# Substitutions in a minibinder against a Bacillales RNA polymerase sigma factor

Target, RNA polymerase sigma factor from Bacillales: MTRREHIEEWFVRYSDDIYKFLVYYTRNRDVEDLVQEVFMKAIRGYEKYEGRAQPKTWLFSIARNTAIDHERKKRYLSWLPDTWLKQIKSPDGTPEEIVGKQEENQLLYASVQRLKPSYREVVILRGIKGLSPSETAEILQWSESKVNTTLHRALKTLQKSLGKETDVDGVINRVI

Starting minibinder: MSEATLRRIERSARRLAFGVPLLYVIDREDNPGKTPEEIVESLLRFLERVREKYEERFTPEEVERIMERVARQLQ

Predicted complex (target, then binder):
Amino acid sequence: MTRREHIEEWFVRYSDDIYKFLVYYTRNRDVEDLVQEVFMKAIRGYEKYEGRAQPKTWLFSIARNTAIDHERKKRYLSWLPDTWLKQIKSPDGTPEEIVGKQEENQLLYASVQRLKPSYREVVILRGIKGLSPSETAEILQWSESKVNTTLHRALKTLQKSLGKETDVDGVINRVI
Amino acid sequence: MSEATLRRIERSARRLAFGVPLLYVIDREDNPGKTPEEIVESLLRFLERVREKYEERFTPEEVERIMERVARQLQ
């Protein structure tokens, strides 16, 4: 397959899942711009992909690095004087626009945003259908054992946020 | 049509519209011999594949509104 054919296939197959990852990982809403950035990076770095068996994990690795860089730059901007920050502040979408209208979606979104980054990453990737534990480990550059341990801890933390009666696994699978 | 539905339509159209310039850029770089007609045919095929995917998530009316908004961006 050519670069053109691969990028087209990946956009059709994975752009919605990349969007979901960026929505739940970042605390900002220019997520459509981030999706575009992910695919532009894939186009420009296509030679690094050549010969890989799993384009999905490569794309999610790009998305993860893009999200991390975005959050890092946003943190540095928050150290600027207030007069400068007023000029840079971007509009956020409402919770309904980002994750939909349902209270369950909004509660999960808020709870995931409060997780530390390592917990947040593994919970989001757990919720994306079609990602195995081995694929998650490849994206995160972790062992499968570390994925399983970190996920267990992250789910316990989410349980506290969502309440003892909540089926956390069920919510993640329904919402994400 | 509710305001929330219209916003879902607008976000979906913006996301889909990003695919068109991406593929156009690749075609210009990798396939400089493509005629304008061949480029349009390739883009229409791409849009049909995405329409088929969106029919799983949206009503026929919503899909038509999404595709209409994308078409306006392609002018």

All structures and binding effects described here were predicted by computation, and none was measured.

## Candidate 1: D27->A

In the starting design, which served as the first reference, D27 in binder helix 1 lay against target R4 and formed a salt bridge with it. D27->A was predicted to be highly damaging, and the complex could no longer be modelled reliably. Alanine has neither the charge nor the reach of aspartate, so the ion pair was probably an important anchor.

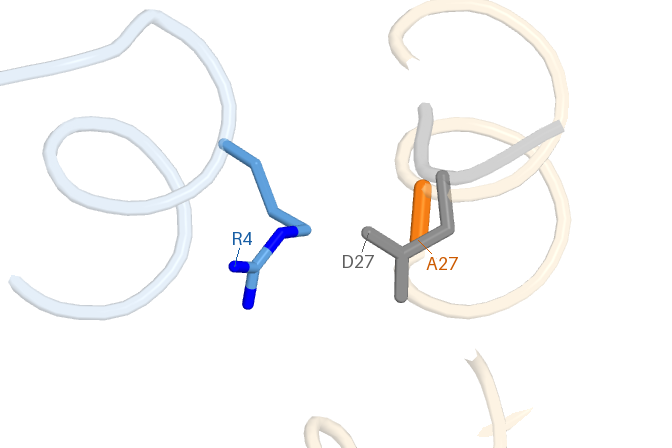
D27->A near target R4, with the old side chain in gray, the new one in orange and target residues in blue. Each close-up shows one of several predicted models, with close polar atoms joined by dashes; a bond that most other predictions lack is treated as absent in the text.

## Candidate 2: R11->K

Binder R11, in helix 1, donated a hydrogen bond to the backbone of target E97. With R11->K, the candidate scored level with the reference, and the substitution was not kept. K11 paired with target E32, while binder R14 lost its bridge to that residue. One positive group seemed simply to have taken over from another.

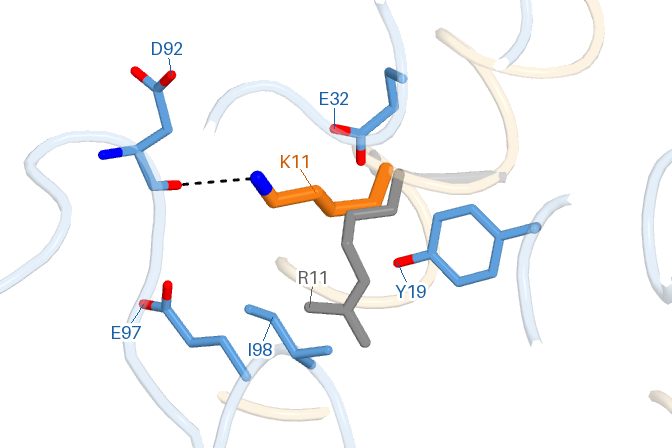
R11->K with target Y19, E32, D92, E97 and I98.

## Candidate 3: L23->I

L23, in binder helix 1, rested against target R4 and E8. L23->I was predicted to impair binding, and no dependable binding arrangement emerged. The two residues are equally large and similarly hydrophobic, which pointed to shape: isoleucine branches next to the backbone and may have fitted less well along the target side chains.

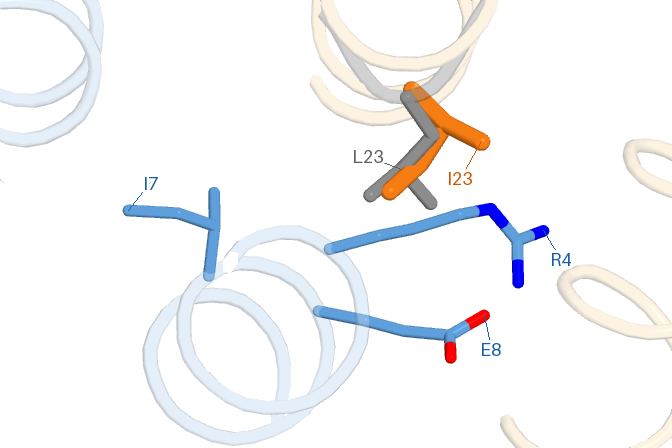
L23->I with target R4, I7 and E8.

## Candidate 4: R14->E, G19->I, L23->E

All three substitutions lay in binder helix 1. R14 had bridged to target E32, G19 had grazed target F11, and L23 had contacted target R4 and E8. The candidate scored far below the reference, and its position on the target was uncertain. The new glutamates could have been repelled by target E32 and E8, and isoleucine may have crowded the space left by glycine, but these effects could not be separated.

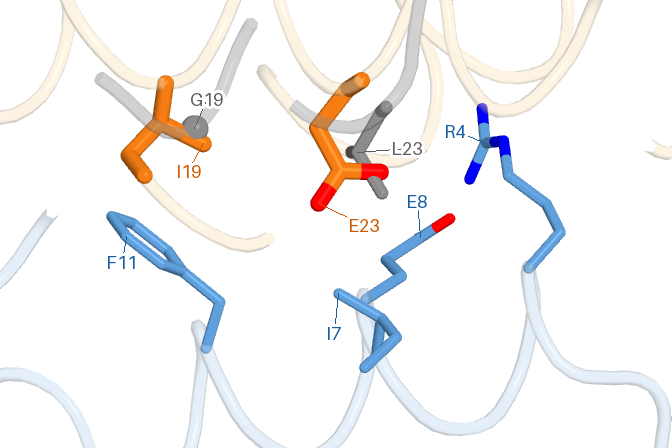
L23->E and G19->I, overlaid on the earlier design's pose, with target R4, I7, E8 and F11.

## Candidate 5: N31->Y

N31, in the binder loop after helix 1, had no consistent contact with the target. N31->Y was expected to enhance affinity, and this candidate became the reference. The tyrosine lay against target R4, already a partner of binder D27. An aromatic ring is a good match for the flat, charged end of arginine, and it probably extended the interface here.

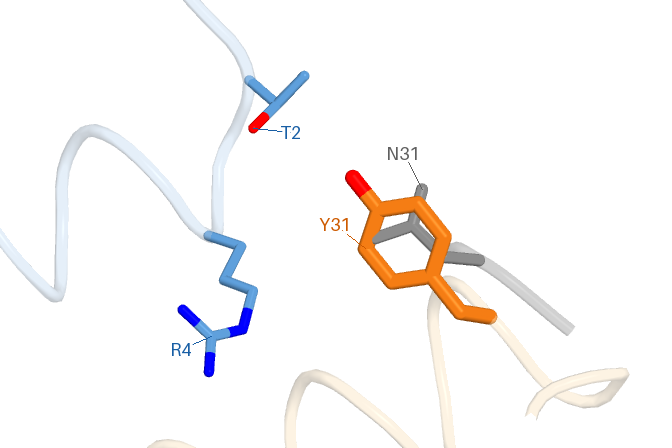
N31->Y with target T2 and R4.

## Candidate 6: R15->M

In binder helix 1, R15 made a salt bridge with target D16 and leaned on target Y19. A sharp fall in affinity was predicted for R15->M, which could not be placed on the target with confidence. Methionine retains a long, flexible chain but cannot pair with aspartate, suggesting that the site needed arginine's charged head.

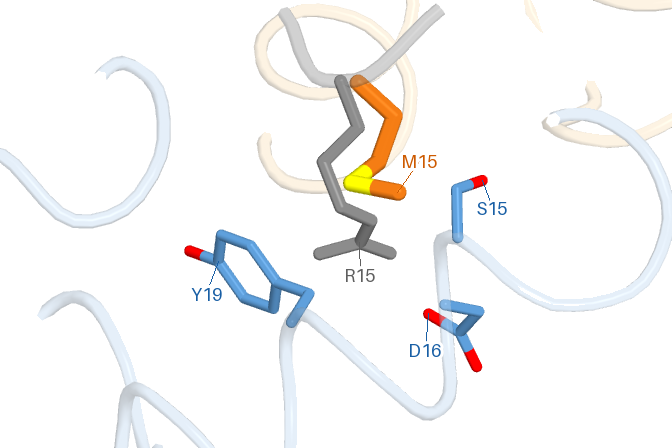
R15->M with target S15, D16 and Y19.

## Candidate 7: R15->Q, F18->W, D30->E

These substitutions were spread along binder helix 1, where R15 engaged target D16 and Y19, F18 lay against target E32 and Q36, and D30 paired with target R3. Together they were predicted to impair binding severely, and the modelled complex was unreliable. Removing the charge at binder position 15 may have been enough, as in candidate 6. The larger ring and longer acid were not tested alone.

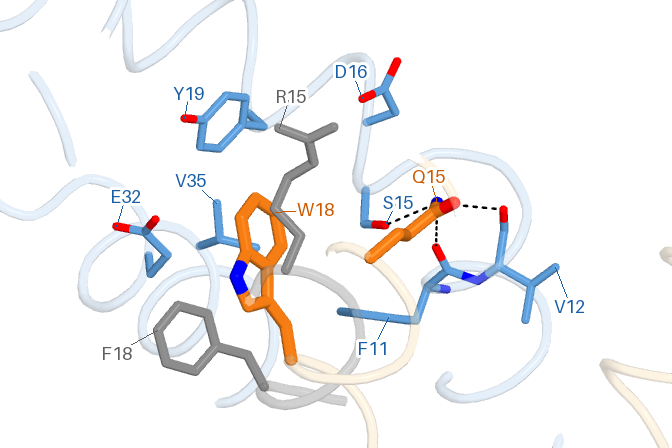
F18->W and R15->Q with target F11, V12, S15, D16, Y19, E32 and V35.

## Candidate 8: V25->M

V25, in binder helix 1, only brushed target R44. V25->M was predicted to be tolerated without a clear gain, so the reference was retained. Methionine reached target M40, I43 and R44, while binder R15 added a bridge to target E32 and binder L23 met target I7. The contacts did not explain why this brought no benefit.

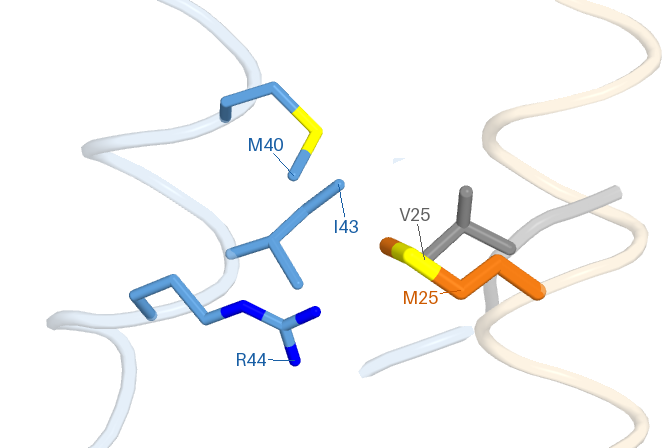
V25->M with target M40, I43 and R44.

## Candidate 9: P21->A

P21 sat within binder helix 1, in marginal contact with target Q36. With P21->A, the candidate scored far above the reference and replaced it, carrying Y31 forward.

A21 had no lasting target contact, but its neighbours rearranged. Binder R11 settled against target Y19 and E32, and binder R15 reached target F11. Binder R14 and F18 lost interactions with target E32, and binder L22 with target F11. Proline cannot donate a helical backbone hydrogen bond, whereas alanine favors helices, so the gain probably came from a more regular, better seated helix.

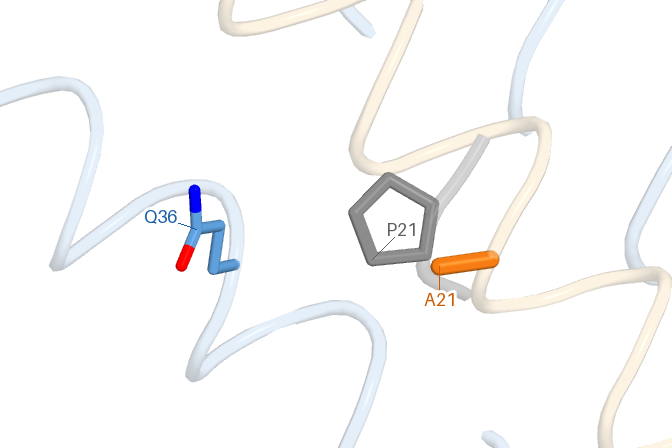
P21->A near target Q36.

## Candidate 10: R15->H, D27->Q, F46->Y

Binder R15 now bridged target D16 and E32, hydrogen-bonded to target S15 and contacted target F11 and Y19. Binder D27 still paired with target R4, and F46, in binder helix 2, covered target E8, F11 and V12. The three substitutions were expected to reduce affinity greatly, and no trustworthy complex was obtained. Glutamine is neutral and histidine mostly so, making lost salt bridges a plausible cause, consistent with candidates 1 and 6. The effect of the added tyrosine hydroxyl remained unknown.

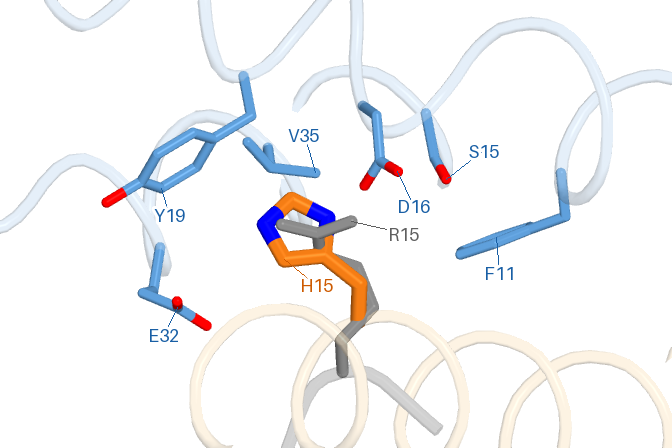
R15->H with target F11, S15, D16, Y19, E32 and V35.

## Candidate 11: R14->M, L22->A, L23->V

In binder helix 1, R14 had salt bridges to target D30 and D33 and lay against target E32. Binder L22 contacted target I7, F39 and I43, and binder L23 contacted target R4 and E8. This combination was predicted to be very damaging.

The binder shifted, bringing M14 to target K89 and S90 and binder E3 into a bridge with target K101. A22 only skimmed target I43 and W79, V23 retained just target E8, and binder D27 no longer lay against target R4. Losing a charge and shortening two hydrophobic side chains together probably loosened the original fit.

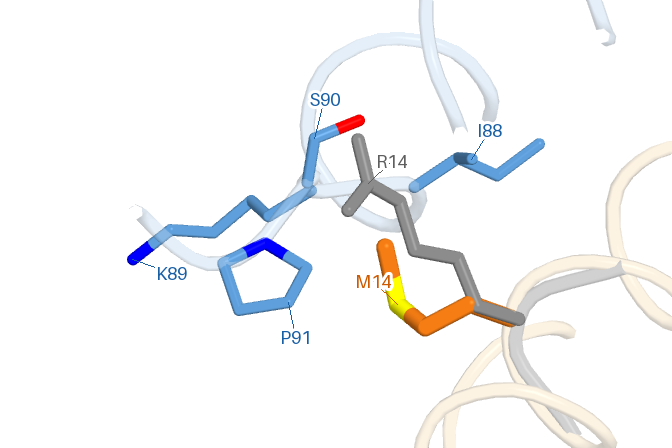
R14->M with target I88, K89, S90 and P91, the old binder overlaid on the new pose.

## Candidate 12: L23->K

Binder L23, packed against target R4 and E8, was this time changed alone to lysine. The candidate scored far below the reference. K23 did form a salt bridge with target E8, but binder L22 and I26 both lost target I7, L22 traded target F39 for F11, and binder D27 came close to the like-charged target E8. The new ion pair apparently came at the cost of surrounding packing. Along with the other variants here, this suggested a need for leucine's shape and nonpolar character.

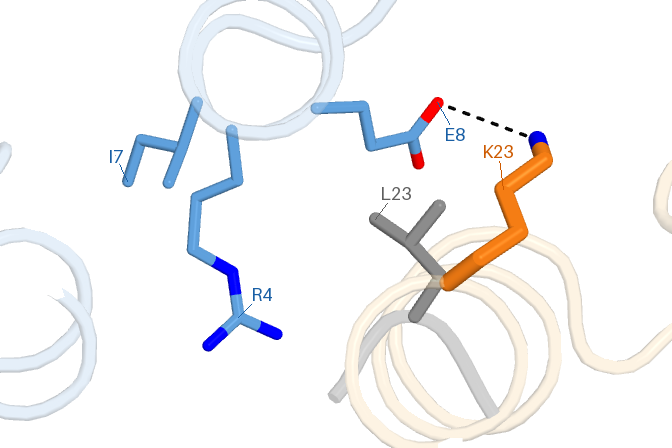
L23->K with target R4, I7 and E8.

## Candidate 13: Q73->E

Q73, in binder helix 3, made no regular contact with the target. Q73->E left predicted binding essentially unchanged and was not adopted. The glutamate also stayed clear of the target, so its charge presumably had little to act on.

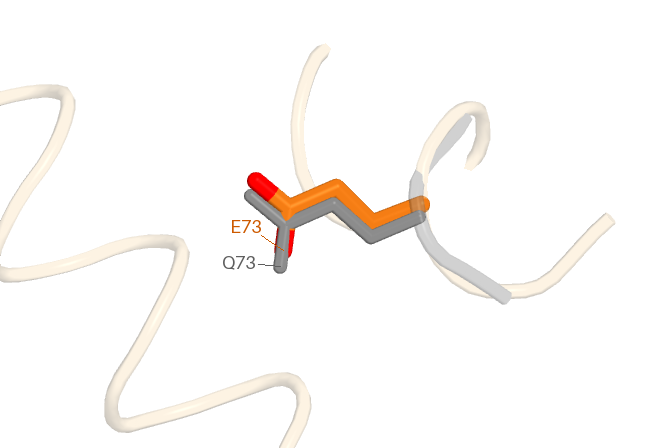
Q73->E, with no target residue close enough to be drawn.

## Candidate 14: L22->F, D30->Q, F46->D

In binder helix 1, L22 lay against target I7, F39 and I43, and D30 paired with target R3. In binder helix 2, F46 covered target E8, F11 and V12. The set was predicted to impair binding heavily, leaving the binder's placement unresolved. Aspartate would put a charge beside hydrophobic residues and target E8, glutamine would forfeit a salt bridge, and phenylalanine might be too bulky. Any of these could have contributed.

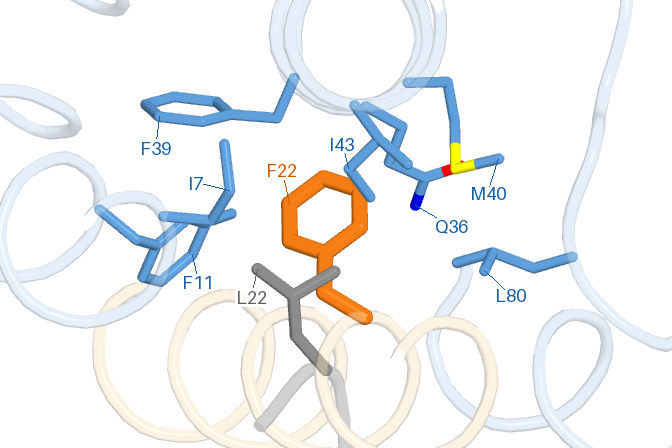
L22->F with target I7, F11, Q36, F39, M40, I43 and L80.

## Candidate 15: L22->M, V50->F, R51->K

Binder L22 contacted target I7, F39 and I43. In binder helix 2, V50 just reached target V12, and R51 had no persistent target partner. The three substitutions were predicted to be advantageous and were carried into a new reference.

M22 contacted target I7, F11 and I43, F50 covered target F11 and V12, and K51 remained without a partner. Fuller burial of the hydrophobic patch around target F11 was a likely reason, although no single substitution could be credited.

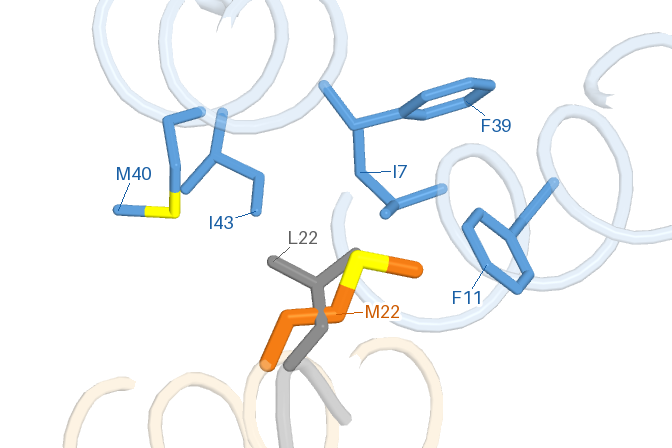
L22->M with target I7, F11, F39, M40 and I43.

## The resulting design

Candidate 15 was the best overall, combining P21->A, L22->M, N31->Y, V50->F and R51->K. It scored far above the starting design, and its interface was predicted with confidence.

Final minibinder: MSEATLRRIERSARRLAFGVAMLYVIDREDYPGKTPEEIVESLLRFLERFKEKYEERFTPEEVERIMERVARQLQ

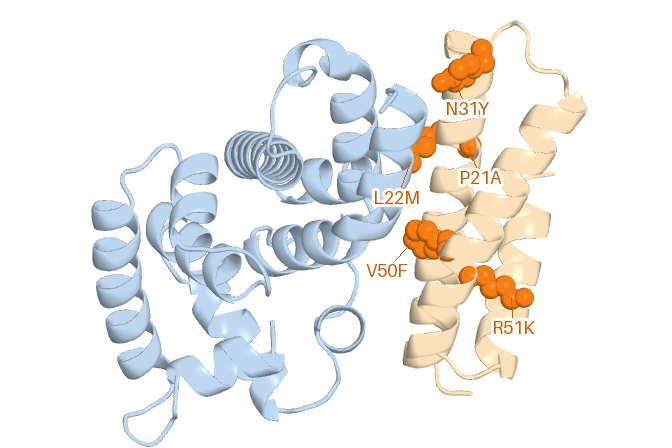
The final complex, with the target in pale blue, the binder in pale orange and side chains differing from the start as orange spheres.

## What the target wanted from a binder

The predictions favored a hydrophobic centre bordered by complementary charges. Binder F18, M22, I26, F46 and F50 covered the patch formed by target I7, F11, V12, F39, M40 and I43, while binder L23 lay along target R4 and E8. On one side, target R3 and R4 were met by the binder acids E29, D30 and D27, with the ring of Y31 against R4. On the other, target D16, D30, D33 and E32 were met by binder R14, R15, K53 and R57. Binder R7 and R49 added bridges to target E97 and to target E8 and E9, respectively.

Single substitutions gave the clearest guidance. On the binder, the predictions favored arginine at 15, helix-forming alanine at 21, leucine at 23, aspartate at 27 and tyrosine at 31. They argued against removing the charge at 15 or 27, placing proline at 21, or using a charged or beta-branched residue at 23. Extra contacts alone, as at positions 23 and 25, were not enough to improve predicted binding.